# Reading a Binder Interface, One Replacement at a Time

The surface covered by this binder is a patch of helices and loops with two characters. One part is acidic: Asp29, Asp33, Glu34, Glu60 and Glu61. The other is greasier: Phe13, Phe14, Phe28, Ala32, Ile67 and Leu72, with the small polar residues Thr68 and Ser71 close by. It belongs to a PIN domain-containing protein from Cyanobacteriota, and the binder is an 87-residue minibinder.

Every structure and every outcome here was computed; none has been tested at the bench.

Target sequence: MRVLLDTNIILDFFLERKPFFEDVCKLFDAIADEQVAGFVTASSITDIFYICRRQTQSLEEAKQLLITTLSLLEICPVDYSILEIALKSGLADFEDAVQIACAEAQNLDAIITRNPKDFRTTRIAVLSTHQIVEQLKDDI

Starting binder sequence: NKERKAIKKLFLQLPYVKFLFKAYLKGEDDVDEKDLIDAIKEAKTEIKKMLSPKMSKYLTPLEYDHFKESYDKLDEDLEIIEKKRKQ

Folding the sequences together gives this model.
Amino acid sequence: MRVLLDTNIILDFFLERKPFFEDVCKLFDAIADEQVAGFVTASSITDIFYICRRQTQSLEEAKQLLITTLSLLEICPVDYSILEIALKSGLADFEDAVQIACAEAQNLDAIITRNPKDFRTTRIAVLSTHQIVEQLKDDI
Amino acid sequence: NKERKAIKKLFLQLPYVKFLFKAYLKGEDDVDEKDLIDAIKEAKTEIKKMLSPKMSKYLTPLEYDHFKESYDKLDEDLEIIEKKRKQ
Repeated sequence: MRVLLDTNIILDFFLERKPFFEDVCKLFDAIADEQVAGFVTASSITDIFYICRRQTQSLEEAKQLLITTLSLLEICPVDYSILEIALKSGLADFEDAVQIACAEAQNLDAIITRNPKDFRTTRIAVLSTHQIVEQLKDDI
Repeated sequence: NKERKAIKKLFLQLPYVKFLFKAYLKGEDDVDEKDLIDAIKEAKTEIKKMLSPKMSKYLTPLEYDHFKESYDKLDEDLEIIEKKRKQ
């Protein structure tokens, strides 16, 4: 199963943000076990670094988050073609449009987000962290 | 690939050990000093395995450098714990 992780999913894990932390831990365990192939957009990487540095007030912790993310997850490129597709989608939330375009370009199975309702118009499945964790139990 | 799985699992282990060390220094919870020392020593052992010639060929240069720095940082953490015990 190949999935795109929303920025908040990655931050929920690294910053131990409740109530999401328990389920994101199970998801990241599945990624480390290579049961799930996790993806993140290149634009999300810069956002994640900035947010972590600001919240922890530590360049070192933000660098550790980045290295860990690069080691665990595959990076979806965000080039002119992706931006053009995102603009043409007509979605009001441009960051969501970019994530959908990246997920489609990589033929991913799902986007993982806190609020799946924001992506109801996409052809790619949208799951919460809880929903994918429940799905992994059935795959055993 | 089982080598990459082991590497990824170490990447998940290191933040947990760092969290325990920070909690220990703050006195915020019931972090047992012996359990913390054991966790740090276990992480150092796992890093040393990953830096061995057999495993290091599966690491990117960035990952290799990160594990080297993490090993040194864990040594510093042990020295801090030892100094605190003597005072």

In the starting model, the binder's helix 1 did most of the work. Its Lys8, Lys9 and Lys22 formed salt bridges with the target's Glu34, Asp33 and Glu61, while Phe11 and Leu12 covered greasy ground. Helix 3 added Leu62, Glu63 and His66, near the target's Gln64, Ile67 and Ser71. This design was the first incumbent. A variant took over that role only if its predicted binding was better; otherwise its replacements were dropped.

## 1. Lys18Gln

The first entry was Lys18Gln, on helix 1, and relative to the incumbent its predicted binding persisted unchanged. Lys18 had packed on the target's Glu61 and hydrogen-bonded to Gln64. Gln18 only grazed both. The lost contacts apparently mattered little to the prediction, and the incumbent stayed.

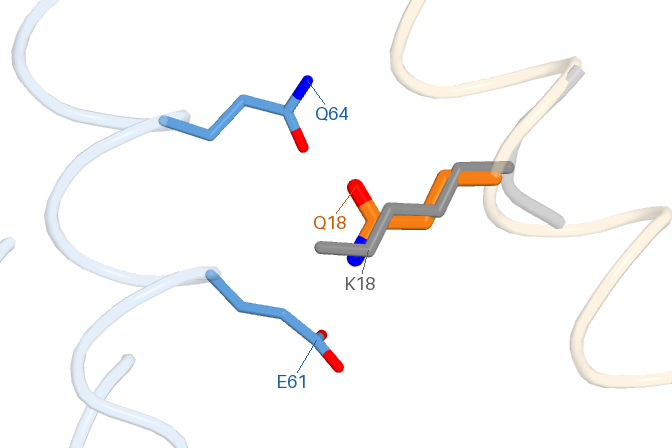
Close-up of Lys18Gln, with the old side chain in gray, the new one in orange and the target's Glu61 and Gln64 in blue. Here and below, any dashes link polar atoms that lie close in one sampled model; only those that persist from model to model count as bonds in the text.

## 2. Phe11His + Leu62Asp

Phe11His + Leu62Asp against the incumbent: weaker, by prediction. On helix 1, Phe11 had packed on the target's Ile67, Thr68 and Ser71; His11 lost Ile67 but gained a hydrogen bond to Ser71. On helix 3, Asp62 still touched Ile67, as Leu62 had. Both replacements put more polar side chains near a greasy residue, a likely cost, though the pair cannot be separated. Neither was kept.

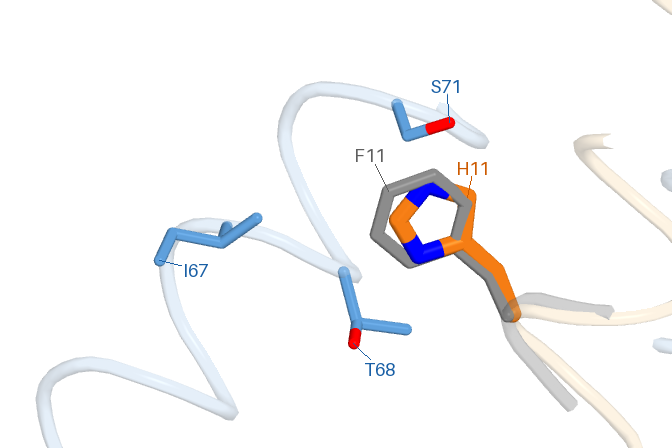
Close-up of Phe11His beside the target's Ile67, Thr68 and Ser71.

## 3. Glu63Gln + His66Tyr

Introducing Glu63Gln + His66Tyr into the binder raised its predicted affinity for the target. Both positions are on helix 3. Gln63 kept the hydrogen bond to the target's Ser71 but lost the packing there. Tyr66 still packed on Gln64 and Ile67, and added a hydrogen bond to Gln64. Elsewhere, the binder's Arg4 gained a salt bridge with Glu34. Removing a negative charge from a binder facing an acidic surface may have helped, but the two replacements were never split. Both were carried forward in the new incumbent.

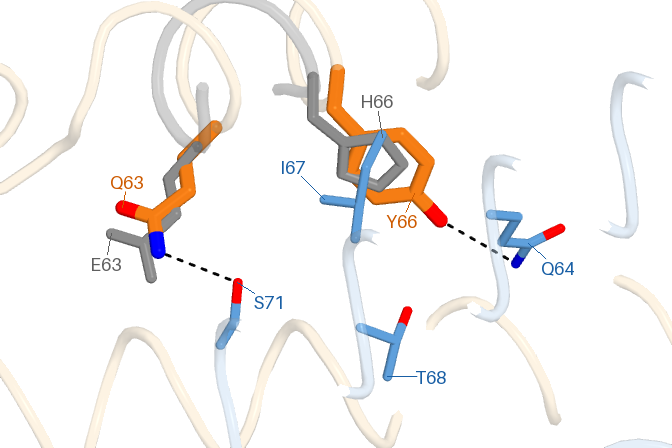
Close-up of Glu63Gln and His66Tyr beside the target's Gln64, Ile67, Thr68 and Ser71.

## 4. Lys5Arg

The Lys5Arg variant showed unchanged predicted binding to the target. Lys5, on helix 1, had packed on the target's Glu34; Arg5 packed on Asp33 as well. The replacement kept the positive charge beside two acidic residues, which probably explains the tie. The incumbent stayed.

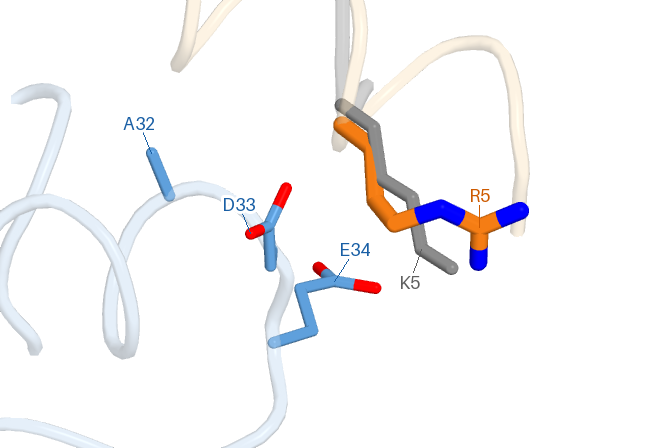
Close-up of Lys5Arg beside the target's Ala32, Asp33 and Glu34.

## 5. Lys5Phe + Lys18Arg

Given Lys5Phe + Lys18Arg, the variant was expected to fall short of the incumbent in binding the target. Phe5 packed on the target's Ala32 and Asp33, giving up Glu34. Arg18 only brushed Glu61 and Gln64, where Lys18 had made a salt bridge and a hydrogen bond. An uncharged ring at position 5 could no longer offer a positive charge to the acidic residues there, a plausible part of the loss, but the two effects remain tangled. Both were dropped.

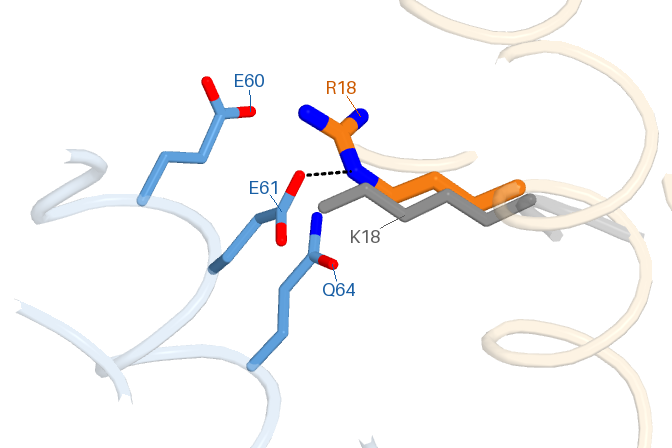
Close-up of Lys18Arg beside the target's Glu60, Glu61 and Gln64.

## 6. Tyr16Lys

For Tyr16Lys, the model expected binding to rise. Tyr16, on helix 1, had made no steady contact with the target. Lys16 made only light ones, to Phe13, Glu16 and Cys25. Contacts that slight do not fully explain the gain; a positive charge near an acidic surface is a reasonable inference. As a single replacement, it earned the credit alone, and it joined Gln63 and Tyr66 in the new incumbent.

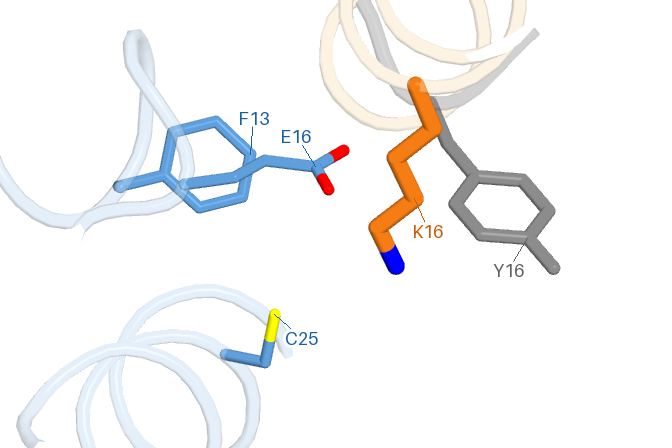
Close-up of Tyr16Lys beside the target's Phe13, Glu16 and Cys25.

## 7. Lys5Pro + Gln63Glu

Next came Lys5Pro + Gln63Glu, and relative to the incumbent, predicted binding deteriorated. Pro5 kept its packing on the target's Glu34 but lost Asp33. Glu63 held the hydrogen bond to Ser71 and regained packing there. So position 63 lost no contact, yet the variant slipped. The binder had given up one positive charge and gained one negative, a poor trade, one would infer, against an acidic surface. The incumbent stood.

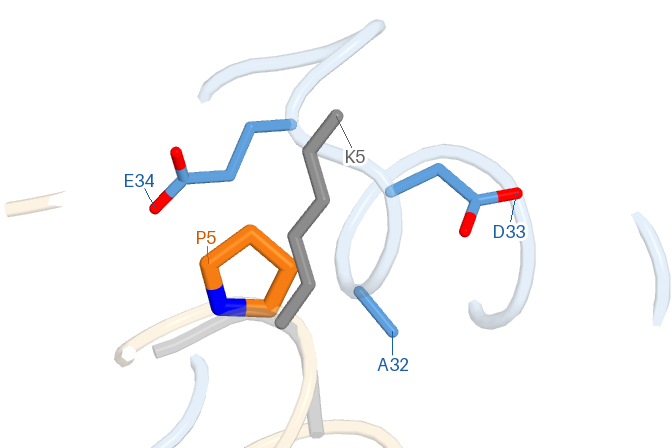
Close-up of Lys5Pro beside the target's Ala32, Asp33 and Glu34.

## 8. Lys5Arg

Lys5Arg, now tried in the updated background, against the incumbent: equivalent, by prediction. Lys5 and Arg5 both packed on the target's Asp33 and Glu34. Like charge replaced like charge, and the contacts stayed the same. The incumbent kept its lysine.

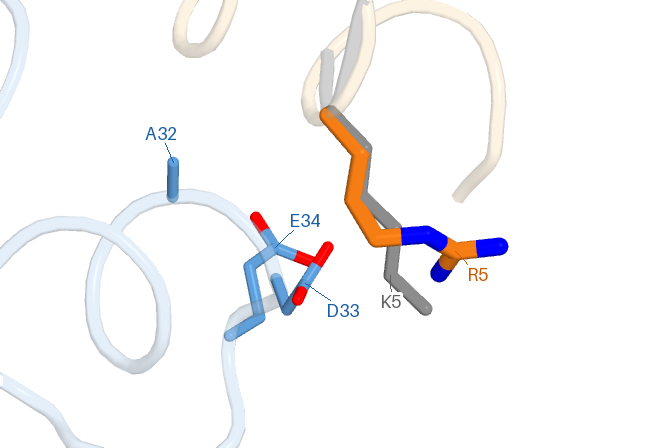
Close-up of Lys5Arg in the updated background, beside the target's Ala32, Asp33 and Glu34.

## 9. Lys18Thr + Tyr66Leu

Introducing Lys18Thr + Tyr66Leu into the binder kept its predicted affinity for the target. Thr18 packed on the target's Glu61 but lost Gln64, including the hydrogen bond. Leu66 packed on Gln64 and Ile67, just as Tyr66 had. Leucine is greasy enough to sit against Ile67, so the aromatic ring may not be essential. Neither replacement was kept.

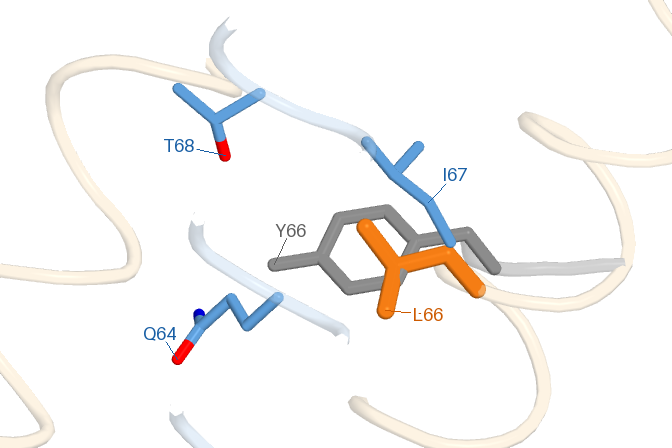
Close-up of Tyr66Leu beside the target's Gln64, Ile67 and Thr68.

## 10. Lys8Ile

The Lys8Ile variant showed much reduced predicted binding to the target. Lys8, on helix 1, had done two jobs: packing on the target's Ala32 and Leu72, and forming a salt bridge with Glu34. Ile8 kept only Ala32. Phe11 also lost Leu72, and Leu12 lost Ala32. Isoleucine is greasy but has no charge to pair with Glu34, the likeliest reason for so large a drop. With only one replacement made, the loss belongs to position 8, and the incumbent stayed.

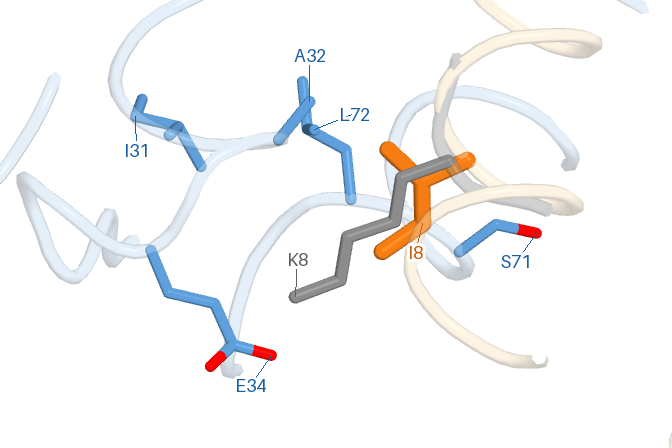
Close-up of Lys8Ile beside the target's Ile31, Ala32, Glu34, Ser71 and Leu72.

## 11. Tyr66Arg

Given Tyr66Arg, the variant was expected to equal the incumbent in binding the target. Arg66 packed on the target's Gln64 and Ile67, as Tyr66 had, and hydrogen-bonded to Gln64. Around it, Lys9 gained packing on Ala32 and Asp33, while Phe11 and Leu12 lost Leu72. Arginine's long side chain can apparently cover the same ground as tyrosine. The incumbent did not change.

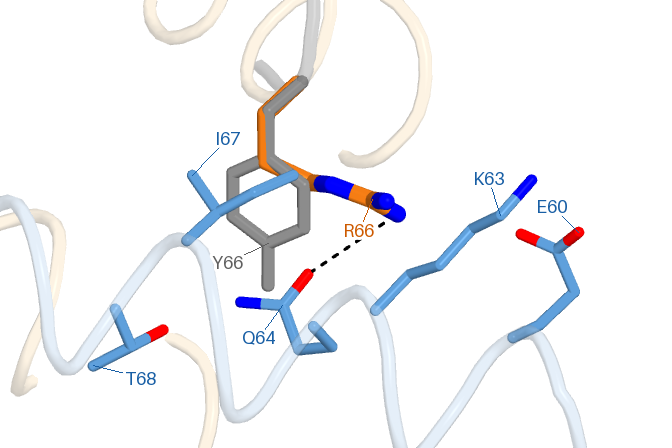
Close-up of Tyr66Arg beside the target's Glu60, Lys63, Gln64, Ile67 and Thr68.

## 12. Asn1His + Gln63Glu

For Asn1His + Gln63Glu, the model expected binding to fall. In the loop at the start of the chain, Asn1 and His1 alike barely reached the target's Glu34. Glu63 kept the hydrogen bond to Ser71. The listed contacts hardly explain the result, though the added negative charge at position 63 is again a suspect. Both replacements were discarded.

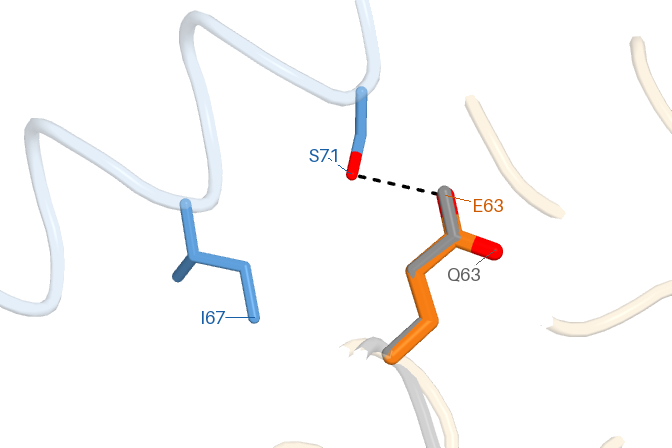
Close-up of Gln63Glu beside the target's Ile67 and Ser71.

## 13. Lys18Leu + Leu62Phe

With Lys18Leu + Leu62Phe, relative to the incumbent, predicted binding deteriorated badly. Leu18 lost the target's Glu61 and only skimmed Gln64. Phe62 still packed on Ile67, as Leu62 had. Elsewhere, Phe19 moved its packing from Glu16 to Glu61. A greasy side chain at 18, among polar and acidic residues, looks like a poor match, but Phe62 may share the blame. The incumbent held.

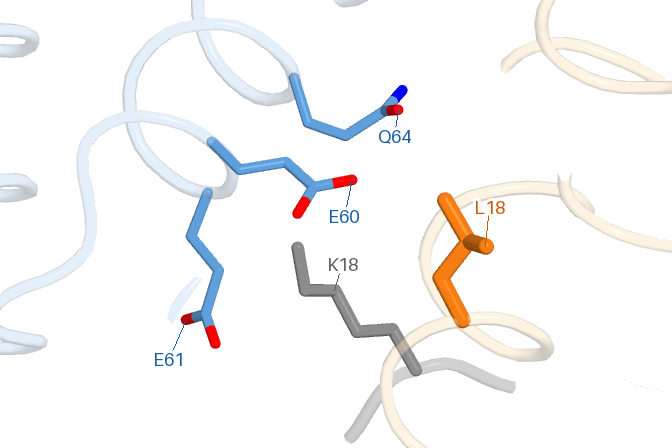
Close-up of Lys18Leu beside the target's Glu60, Glu61 and Gln64.

## 14. Asn1Phe + Lys18Ile

Asn1Phe + Lys18Ile against the incumbent: weaker, by prediction. Phe1 lost even the faint touch that Asn1 had on the target's Glu34. Ile18 gave up Glu61 and only grazed Gln64. Here too a greasy residue had replaced a charged one at 18, a plausible cause that this pair cannot confirm. Neither was carried forward.

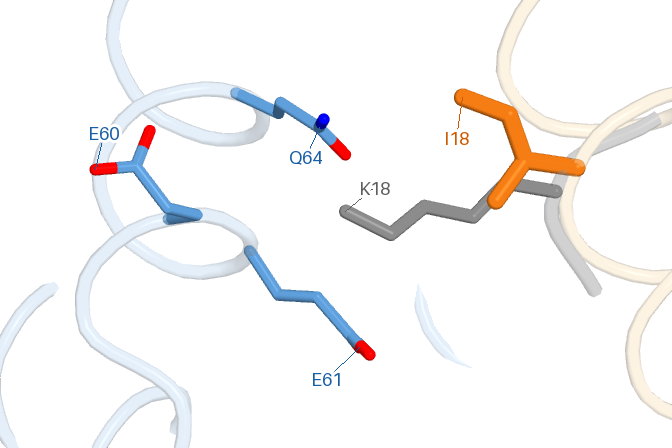
Close-up of Lys18Ile beside the target's Glu60, Glu61 and Gln64.

## 15. Lys18Glu

Introducing Lys18Glu into the binder kept its predicted affinity for the target. That is surprising: the charge was reversed near the target's Glu60 and Glu61, and Glu18 made no steady contact at all. The contacts do not explain the tie, except to suggest that those of Lys18 counted for little. The incumbent stayed.

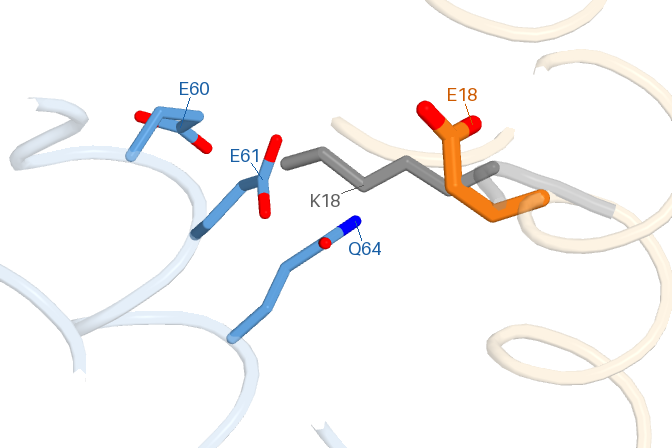
Close-up of Lys18Glu beside the target's Glu60, Glu61 and Gln64.

## 16. Lys73Asp

The Lys73Asp variant showed unchanged predicted binding to the target. Lys73, on helix 3, had formed a salt bridge with the target's Glu60; Asp73 made no steady contact. Lys18 also lost its contacts with Glu61 and Gln64. This salt bridge was evidently dispensable in the prediction, and the incumbent remained.

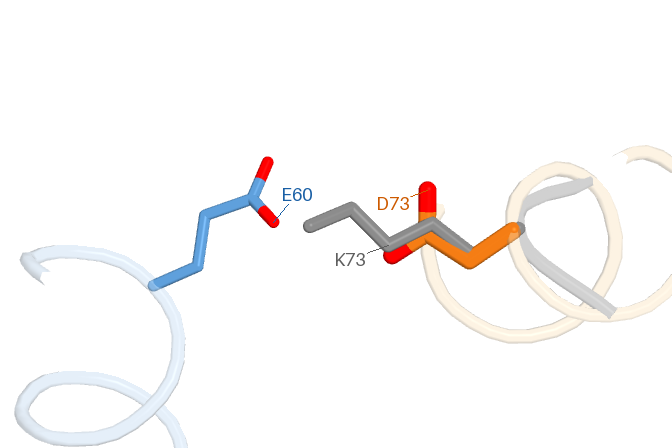
Close-up of Lys73Asp beside the target's Glu60.

## 17. Arg4Glu + Pro15Phe

Given Arg4Glu + Pro15Phe, the variant was expected to equal the incumbent in binding the target. Both positions are on helix 1. Glu4 placed a negative charge close to the target's Glu34, an unfavorable pairing. Phe15 packed on both Phe13 and Phe14, where Pro15 had reached only Phe14. A gain at 15 may have offset a cost at 4, but only separate variants could show it. Neither was kept.

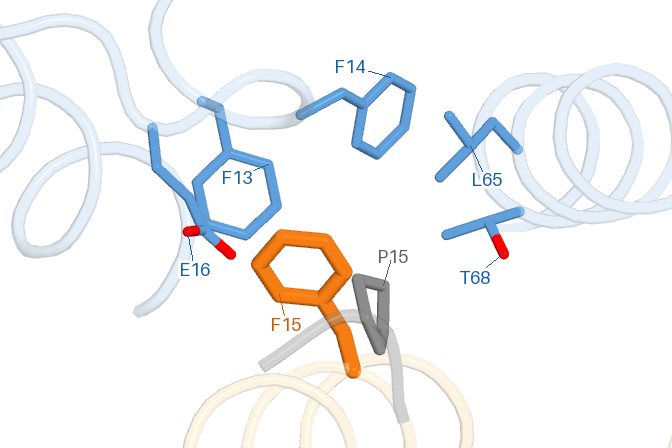
Close-up of Pro15Phe beside the target's Phe13, Phe14, Glu16, Leu65 and Thr68.

## 18. Phe11Met

For Phe11Met, the model expected binding to rise. Met11 kept the packing on the target's Ile67, Thr68 and Ser71, though it lost Leu72. Nearby, Lys9 gained packing on Ala32 and Asp33, and Leu12 on Asp29. Methionine is greasy like phenylalanine but more flexible, which may have let the neighbors settle better. Made alone, this replacement took the credit and joined Lys16, Gln63 and Tyr66 in the new incumbent.

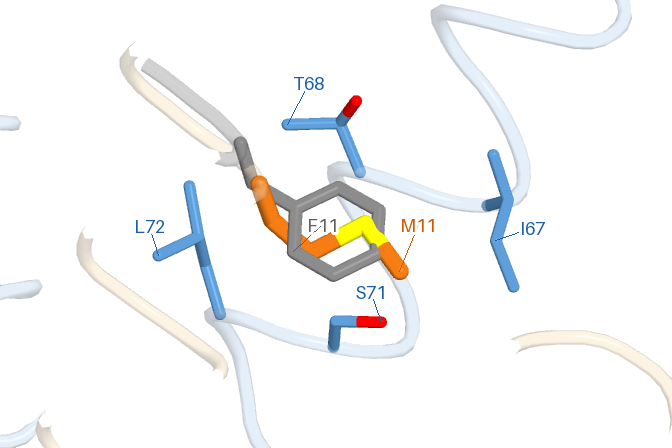
Close-up of Phe11Met beside the target's Ile67, Thr68, Ser71 and Leu72.

## 19. Lys22Tyr + Leu62Met

Then Lys22Tyr + Leu62Met, and relative to the incumbent, predicted binding deteriorated. On helix 1, Lys22 had formed a salt bridge with the target's Glu61; Tyr22 offered a hydrogen bond instead. Met62 still packed on Ile67. Elsewhere, Lys18 lost its salt bridge with Glu60, and Tyr66 its hydrogen bond to Gln64. Losing a positive charge beside Glu61 is a plausible cause, with Met62 not excluded. Both were dropped.

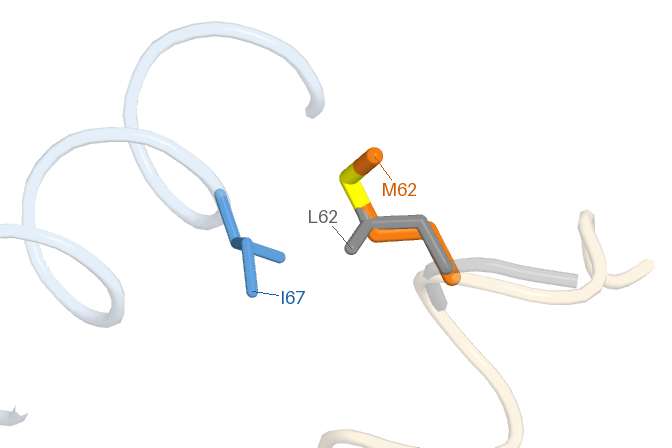
Close-up of Leu62Met beside the target's Ile67.

## The design that remained

The overall best was therefore the variant from trial 18. It carried four replacements, Phe11Met, Tyr16Lys, Glu63Gln and His66Tyr, and its predicted binding was far better than the starting design's. In its final model, Lys16 packed on the target's Phe13 and formed a salt bridge with Asp29, a firmer role than it first showed.

Final binder sequence: NKERKAIKKLMLQLPKVKFLFKAYLKGEDDVDEKDLIDAIKEAKTEIKKMLSPKMSKYLTPLQYDYFKESYDKLDEDLEIIEKKRKQ

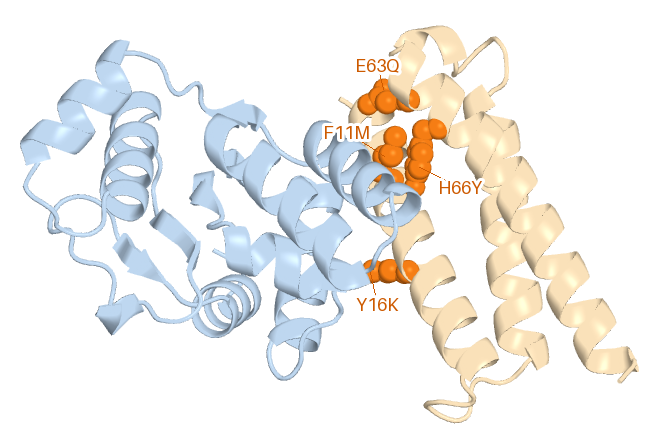
The whole final complex, with the target in pale blue, the binder in pale orange and the side chains that differ from the start as orange spheres.

## What this target wants from a binder

The predictions favor positive charge on helix 1, facing the target's acidic residues. Position 8 is the clearest case: it wants a lysine that can pack on Ala32 and Leu72 while pairing with Glu34, and isoleucine alone was very costly. Position 5 accepted lysine or arginine equally; phenylalanine and proline appeared only in weaker variants, each with a second replacement. Lysine at 16 helped by itself. Lysine at 22 looks worth keeping, on the evidence of one paired variant.

Position 11 wants a greasy side chain against Ile67, Thr68 and Ser71, and methionine was favored over phenylalanine. Leucine at 62 is the safe choice: aspartate, phenylalanine and methionine all sat in weaker variants, though never alone. At 63, glutamine looks better than glutamate, again only from paired replacements. Position 66 is forgiving: arginine matched tyrosine, and leucine did so alongside Lys18Thr.

Not every visible contact matters. Position 18 tolerated glutamine and even glutamate, and position 73 tolerated aspartate. What to avoid, as far as the predictions go, is removing the charge at 8, adding negative charge at 63, and placing greasy residues at 18, with the last two still awaiting variants that test them alone.